# Designing a minibinder against ribonuclease VapC

Target, ribonuclease VapC: MTGTVVLDASAALALLIDPGPAGEQVAARLDGATVVAPDLLPYEVTNVLRRHRNAGRLSETEARLALDGLHALSIDLWPHAVLADRVWALGGNLSCYDAAYVALAERLGAVLLTADARIAGAPGVTCPVEVVELDR

Starting minibinder: MTRLEELEREIRLTKRFIALAEAFYPQILRVAKEEGLSREEADQATARTREVIRELFARLEELLDEYYEELEREA

Here is the predicted structure of the unmutated complex.
Amino acid sequence: MTGTVVLDASAALALLIDPGPAGEQVAARLDGATVVAPDLLPYEVTNVLRRHRNAGRLSETEARLALDGLHALSIDLWPHAVLADRVWALGGNLSCYDAAYVALAERLGAVLLTADARIAGAPGVTCPVEVVELDR
Amino acid sequence: MTRLEELEREIRLTKRFIALAEAFYPQILRVAKEEGLSREEADQATARTREVIRELFARLEELLDEYYEELEREA
Repeated sequence: MTGTVVLDASAALALLIDPGPAGEQVAARLDGATVVAPDLLPYEVTNVLRRHRNAGRLSETEARLALDGLHALSIDLWPHAVLADRVWALGGNLSCYDAAYVALAERLGAVLLTADARIAGAPGVTCPVEVVELDR
Repeated sequence: MTRLEELEREIRLTKRFIALAEAFYPQILRVAKEEGLSREEADQATARTREVIRELFARLEELLDEYYEELEREA
């Protein structure tokens, strides 16, 4: 499967910290794809990893491994400036963080890959959305 | 979670990251060639990925060493 995929933080986290089927689904989906994201993605992922480590949900070792994995990804990061008008327009229904991923997917005609099913149903979203099934 | 189970998780994830980095490497080279980058520019474009792969293999070696040591303790 080829094409351009917008990777959001929830799918990235599944890839980076879940060795099971959800992480494997993301890895398989990204194989052969051009992977893109807003340039906020690395900070969003890093902040979630920090919160999980601080809350004891991830060990120091697990968090560091996930950060190494994030840096191993070859993601084409897009700046806020090219997305800003559409992000603002989506702000009535989505947080600015979620809107950035949606705006990028709409702009590129790309699929948004997310583990958050709520984005798929959100008003105003016009990009195709693929939802990663979290097996718990 | 036992220490062996933790190591198995970390080994699996490290192998996944190696596979992903290795799959991205030829894409970087193809783009560099298509854009007409010099050899030096292409080397710079792949340098981070090459370093990441080397570090991941070193990490994998350390994890495997620890895994087999832990197996011996439990034997």

Every structure and change in binding described here was predicted, not measured.

## The first helix and the target's nonpolar patch

After Glu10Gln, Phe17Lys and Arg48Lys, the first candidate was predicted to hold the target more loosely than the starting design, which remained the template for further swaps. The binder's Phe17 had rested on target Leu16, Leu65 and Gly69. The candidate could not be placed reliably, but a charged lysine probably suited that nonpolar patch poorly.

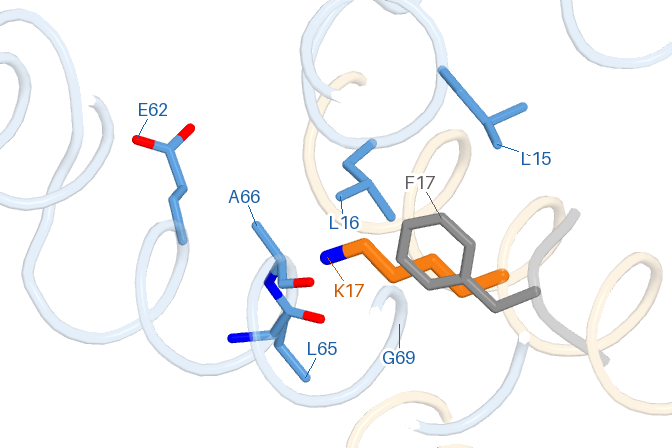
Phe17Lys near target Leu16, Leu65 and Gly69, with the old side chain gray, the new one orange and target residues blue. Here and below, any dashes link polar atoms that lie close in one sampled model; some don't hold up in repeat predictions, and the text doesn't count them.

For Arg9Glu, Arg16Glu and Phe17Glu, the prediction was greatly reduced binding. The binder's Arg9 had paired with target Glu62, and its Arg16 had hydrogen-bonded to the backbone of target Leu15, Asp18 and Pro19. No dependable complex emerged, plausibly because glutamate could fill neither role and also put a charge at position 17.

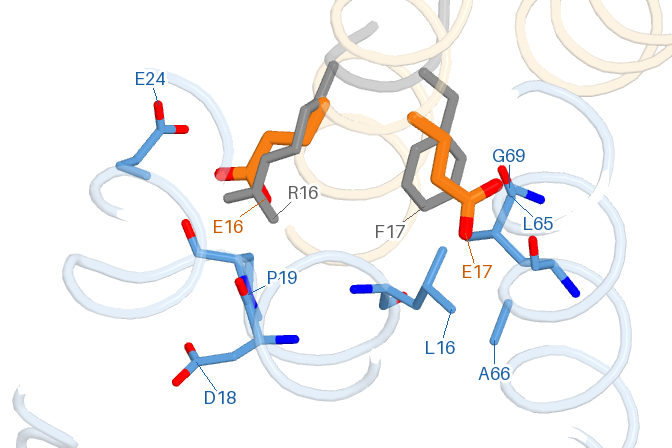
Arg16Glu and Phe17Glu, laid onto the earlier pose, near target Asp18, Pro19 and Leu65.

Applied together, Leu13Phe, Phe17Tyr and Arg59Phe were predicted to be detrimental to binding. The binder's Leu13 had fitted against target Ile17, Pro19 and Leu65, while its Arg59 had bonded to the backbone of target Thr61. Crowding or the loss of that hydrogen bond may have hurt, though the candidate's placement was uncertain.

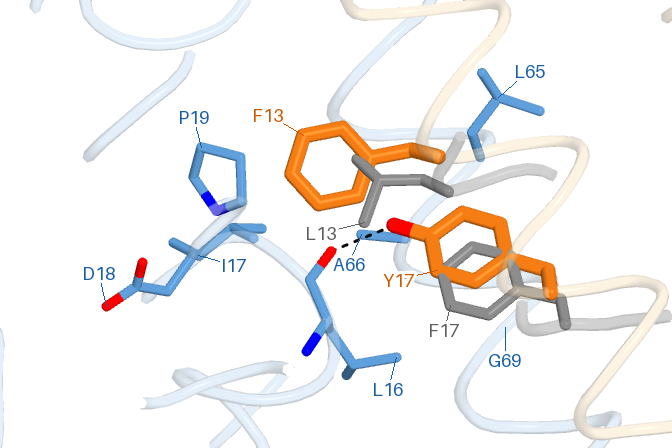
Phe17Tyr and Leu13Phe beside target Ile17, Pro19 and Leu65.

Following Phe24Arg and Arg59Lys, the binder was expected to bind more tightly, and it became the template. Its Phe24 had lain against target Val35, Leu73 and Ser74; Arg24 only grazed the last two, and Lys59 made no lasting contact. Elsewhere, binder Arg16 gained packing against target Leu15, and binder Leu20 against target Leu73, so the benefit may have come from how the helix settled.

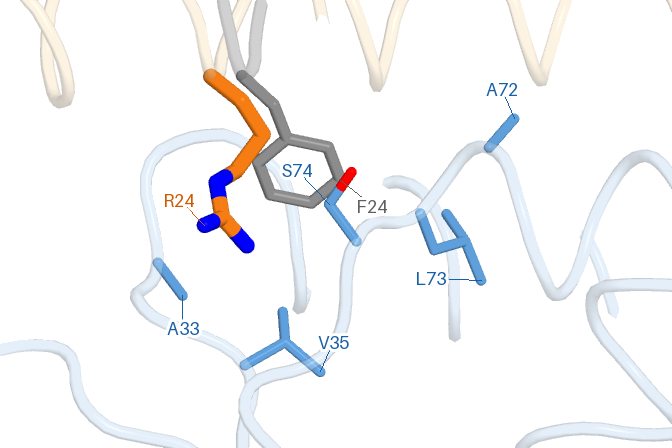
Phe24Arg beside target Val35, Leu73 and Ser74.

Modeling suggested that, upon Arg12Ile, Phe17Leu and Arg24Met, the binder lost affinity. Its Ile12 and Met24 leaned on target Pro19 and Leu73 respectively, but its Leu17 fell short of target Leu16. Binder Glu10 and Leu13 also left target Leu65. The smaller side chain at 17 may have underfilled the patch.

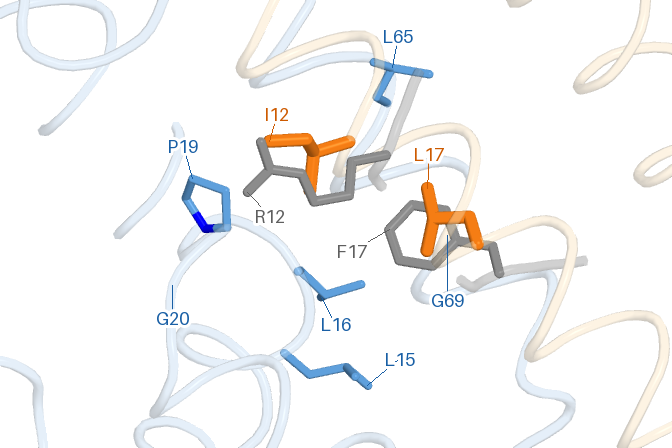
Phe17Leu and Arg12Ile with target Leu16, Pro19 and Leu65.

## Along the target's Pro19 loop

After Glu10Asn and Leu13Tyr, the modeled binder held on far more loosely than the template. Its Tyr13 made hydrogen bonds to the backbone of target Ile17 and Asp18, but its Arg16 lost the bond to Asp18 and its packing against target Leu15. The bulky ring perhaps disturbed its neighbor's grip on the loop.

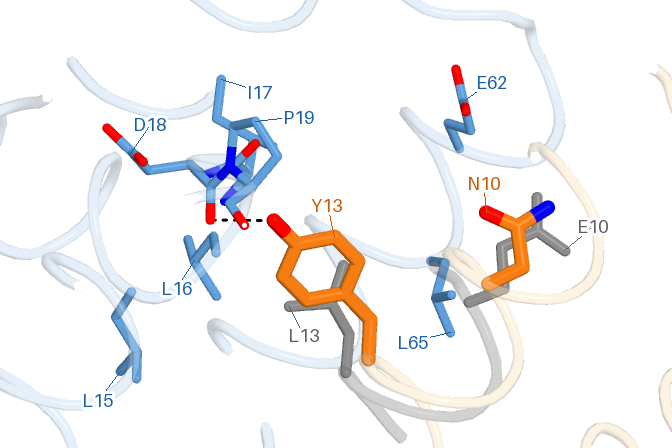
Leu13Tyr and Glu10Asn among target Ile17, Asp18 and Leu65.

The predicted call on Leu13Gln with Gln27Arg was sharply reduced binding. Binder Gln13 traded nonpolar contact with target Ile17 and Leu65 for backbone hydrogen bonds, which may not have repaid the cost of taking an amide out of water. Binder position 27 also lost its bond to the backbone of target Gly32.

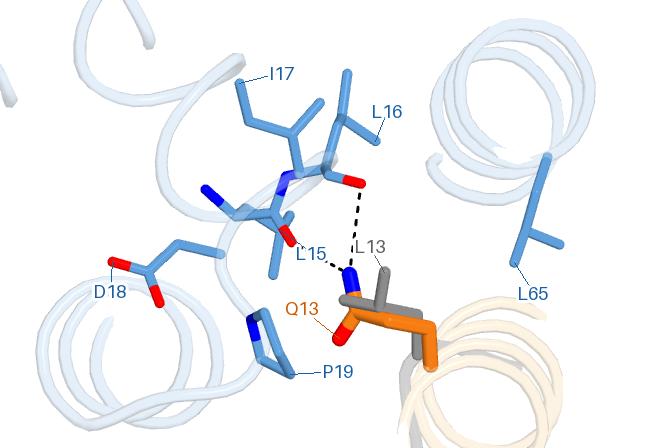
Leu13Gln near target Leu15, Leu16 and Pro19.

The combination of Glu10Gln, Leu13Gln and Phe17Asp was predicted to be highly detrimental. It made polar two binder side chains that had covered target Leu16, Ile17 and Leu65. No trustworthy arrangement was found, so loss of the hydrophobic center was only a likely explanation.

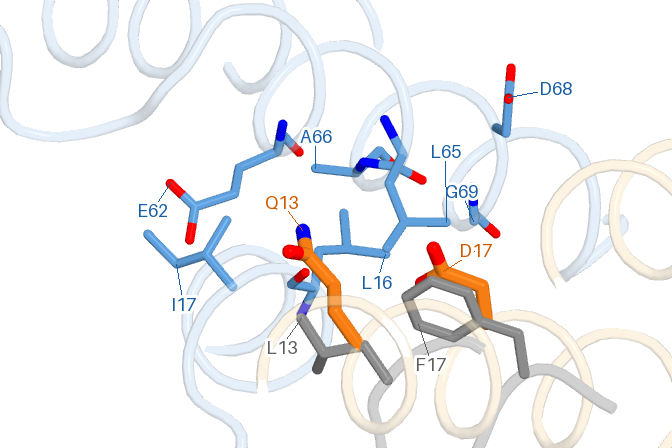
Leu13Gln and Phe17Asp, laid onto the earlier pose, near target Leu16, Ile17 and Leu65.

Following Leu13Trp, Phe17Arg and Leu20Phe, the candidate was expected to bind about as tightly as the template, which was kept. The binder shifted: its Trp13 spread along target residues 16 to 19, its Arg17 retained only target Leu65, and its Phe20 took over target Leu16 and Gly69. One ring seemingly stood in for another from a helical turn away.

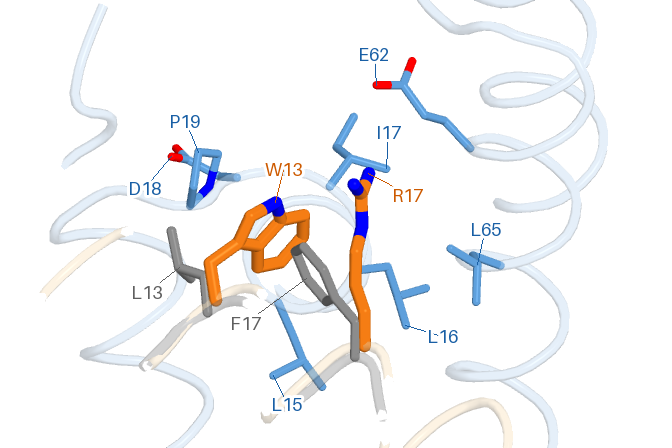
Leu13Trp and Phe17Arg near target Leu16, Pro19 and Leu65, with the old binder laid onto the new pose.

Modeling indicated that Arg16Phe, Ala45Leu and Thr46Ser cost the binder a great deal of affinity. Its Ala45 and Thr46 had made no stable contact, whereas its Arg16 had supplied backbone hydrogen bonds and a salt bridge to target Glu24. Phenylalanine could offer neither, making it the likeliest cause, although the new complex was too uncertain to read.

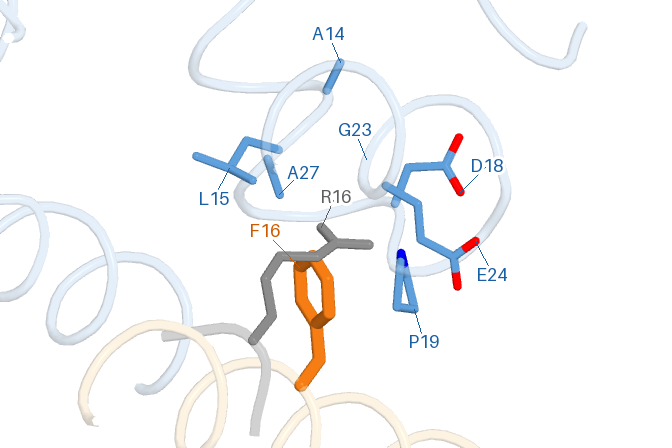
Arg16Phe among target Leu15, Asp18, Pro19 and Glu24.

After Glu10Gln and Arg12Ile, the binder was predicted to hold on more tightly, and both swaps entered the template. Its Glu10 had sat close to the like charge of target Glu62; neutral Gln10 presumably eased that repulsion while still touching target Leu65. Binder Ile12 gave up a backbone bond but stayed against target Pro19. Both swaps had appeared in losing candidates, a reminder that a group's outcome need not apply to each member.

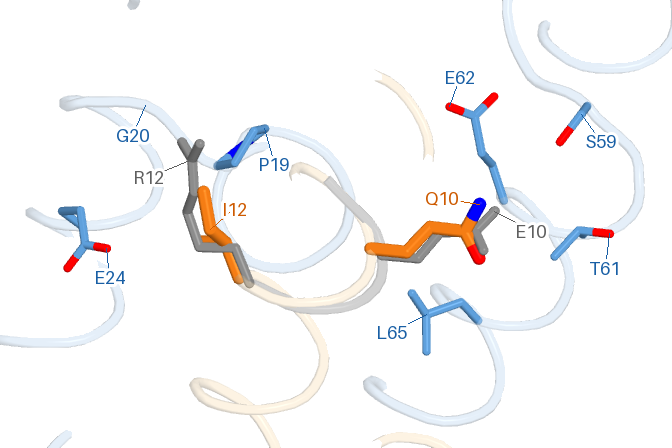
Glu10Gln and Arg12Ile with target Pro19, Glu62 and Leu65.

For Arg16Tyr with Arg24Gln, the computed verdict was much weaker binding. In the template, binder Arg16 gripped the target's backbone around the loop, and binder Arg24 now reached target Ser74 and formed a salt bridge with Asp76. Removing both arginines probably loosened two separate anchors, and no credible placement remained.

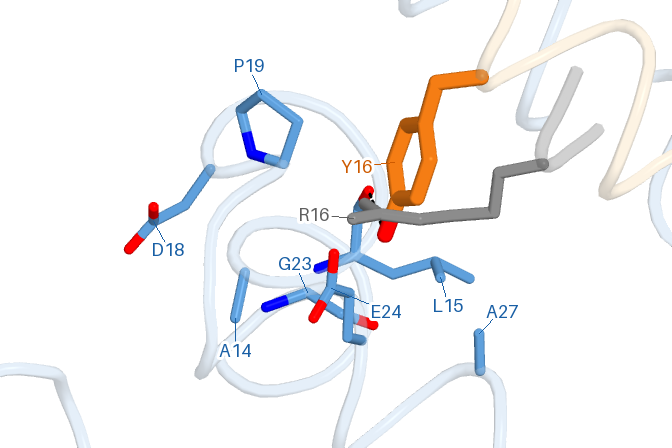
Arg16Tyr near target Leu15, Asp18 and Pro19.

Applied to the template, Leu13Met and Ala23Lys were predicted to harm binding. Binder Met13 lay along target residues 16 to 19, and Lys23 formed a salt bridge with target Asp31. These additions may have been outweighed as position 13 left target Leu65 and binder Arg16 stopped packing against target Leu15.

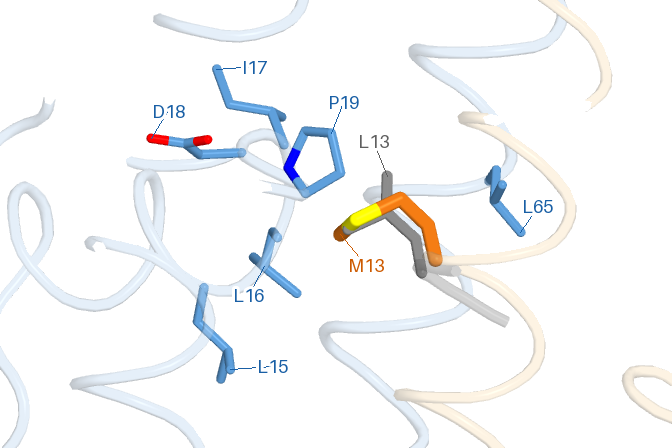
Leu13Met beside target Leu16, Ile17, Asp18 and Pro19.

## The second helix and the target's Asp68

Following Gln27Lys, Val52Leu and Glu55Arg, the candidate was expected to bind more tightly and took over as the template. Binder Val52 had reached only target Ala72, while the longer Leu52 also met Asp68 and His71. Binder Arg55 turned an idle position into a salt bridge with target Asp68. Since Lys27 gave up the glutamine's backbone bonds, the second helix seemed the likelier source of the gain.

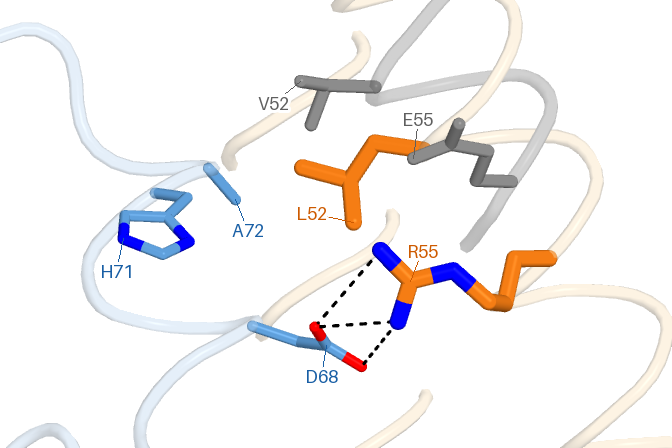
Val52Leu and Glu55Arg facing target Asp68, His71 and Ala72.

Modeling suggested that, upon Leu56Lys and Lys59Arg, affinity fell steeply. Binder Lys56 paired with target Asp68, but binder Phe17 slipped off target Leu16, and binder Arg16 lost its salt bridge to target Glu24. Arg59 found no steady partner. Another cation at Asp68 may have pulled the interface out of register.

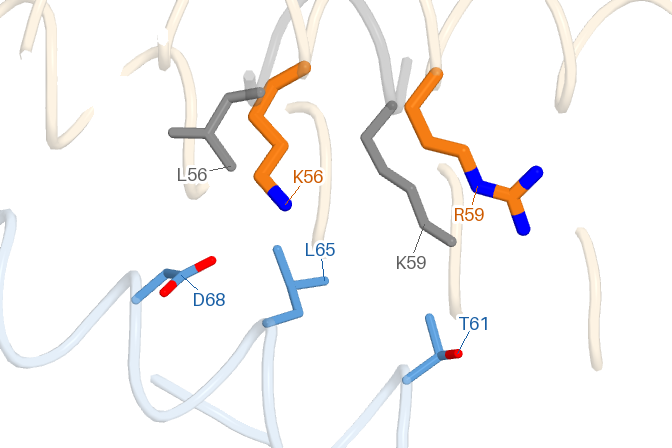
Leu56Lys and Lys59Arg with target Thr61, Leu65 and Asp68.

## The center and flanks of the first helix

After Thr14Gly, Pro26Gly and Ala58Glu, the binder was computed to hold on more tightly, and all three swaps were carried forward. Its position 14 still only brushed target Leu65, and positions 26 and 58 had no persistent contact before or after. Binder Arg24 gained target Ala72, while binder Gln10 left Leu65. The contacts did not explain the improvement.

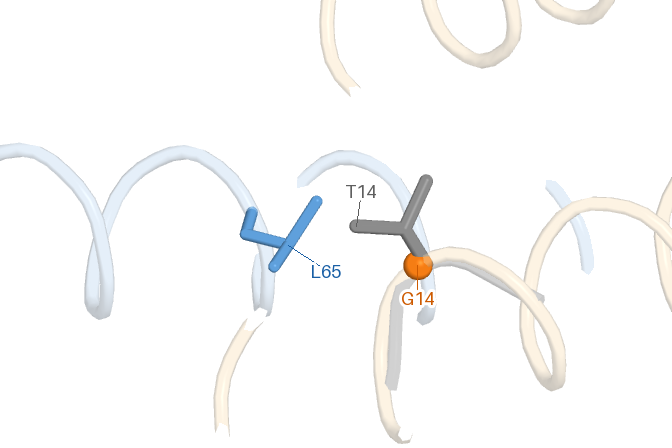
Thr14Gly beside target Leu65.

The prediction for Gly14Ser, Phe17Tyr and Lys27Tyr was reduced binding. Binder Tyr17 kept the ring's contacts and added a hydrogen bond to the backbone of target Leu16, while Ser14 changed little. However, binder Lys27 had by then formed a salt bridge with target Asp76, which Tyr27 lost. Either that loss or the cost of burying a hydroxyl could have been responsible.

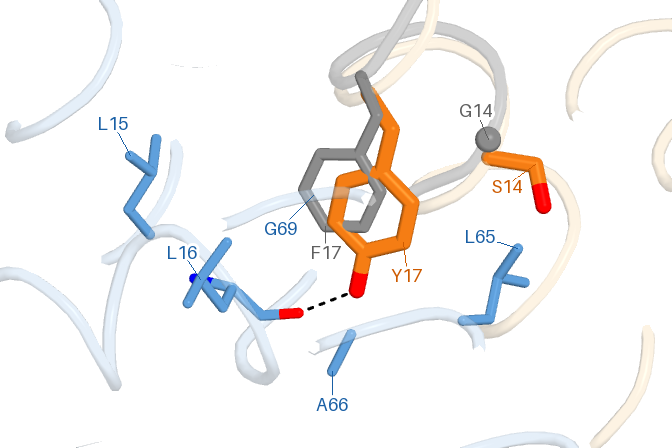
Phe17Tyr and Gly14Ser near target Leu16, Leu65, Ala66 and Gly69.

Together, Arg16Lys and Lys27Leu were predicted to be detrimental. Binder Lys16 kept the charge and the backbone bond to target Leu15, but not those to Asp18 and Pro19, suggesting that arginine's broad, forked tip mattered. Binder Leu27 also forfeited the salt bridge to target Asp76, so neither swap could be blamed alone.

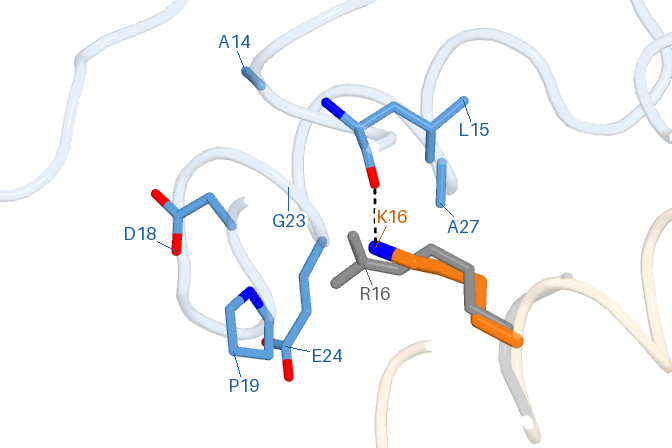
Arg16Lys among target Leu15, Asp18 and Pro19.

## The whole interface

The best design was the template completed by Thr14Gly, Pro26Gly and Ala58Glu. It also carried Glu10Gln, Arg12Ile, Phe24Arg, Gln27Lys, Val52Leu, Glu55Arg and Arg59Lys, and was predicted to bind far better than the start, with a confidently modeled interface.

Final sequence: MTRLEELERQIILGKRFIALAEARYGKILRVAKEEGLSREEADQATARTRELIRRLFEKLEELLDEYYEELEREA

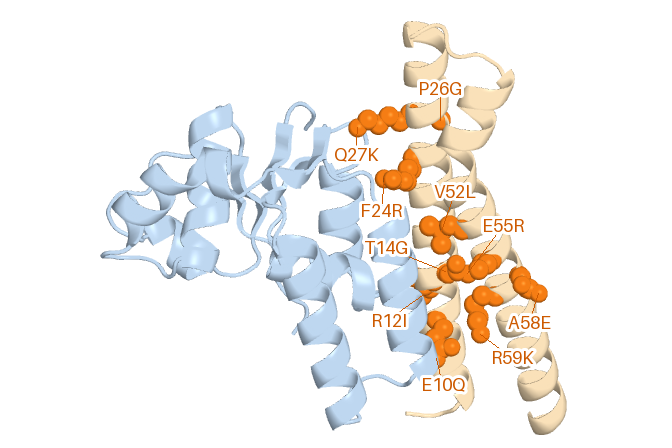
The final complex, with the target pale blue, the binder pale orange and side chains that differ from the start as orange spheres.

The predictions favored a nonpolar center on the binder's first helix: Leu13 against target Ile17 and Pro19, Phe17 over target Leu16, Leu65, Ala66 and Gly69, and Leu20 on target Leu15, Ala72 and Leu73. Beside it they favored arginine at binder position 16, donating hydrogen bonds to the target's backbone. Every candidate that replaced this arginine fared worse, though always with other swaps present.

Around that center, the preferred designs had neutral Gln10 near target Glu62, nonpolar Ile12 on target Pro19 and Leu52 against target His71 and Ala72. They also placed positive side chains near target acids: Arg24 and Lys27 toward Asp76, and Arg55 at Asp68. These arrived in groups, so their individual worth remained uncertain.

The predictions generally disfavored polar or larger residues at binder position 13 and charged, smaller or hydroxyl-bearing ones at 17; the one candidate that broke even had shifted and brought in a ring at 20. Above all, they disfavored new hydrogen bonds or salt bridges that came at the expense of the contacts made by the binder's Leu13, Arg16 and Phe17.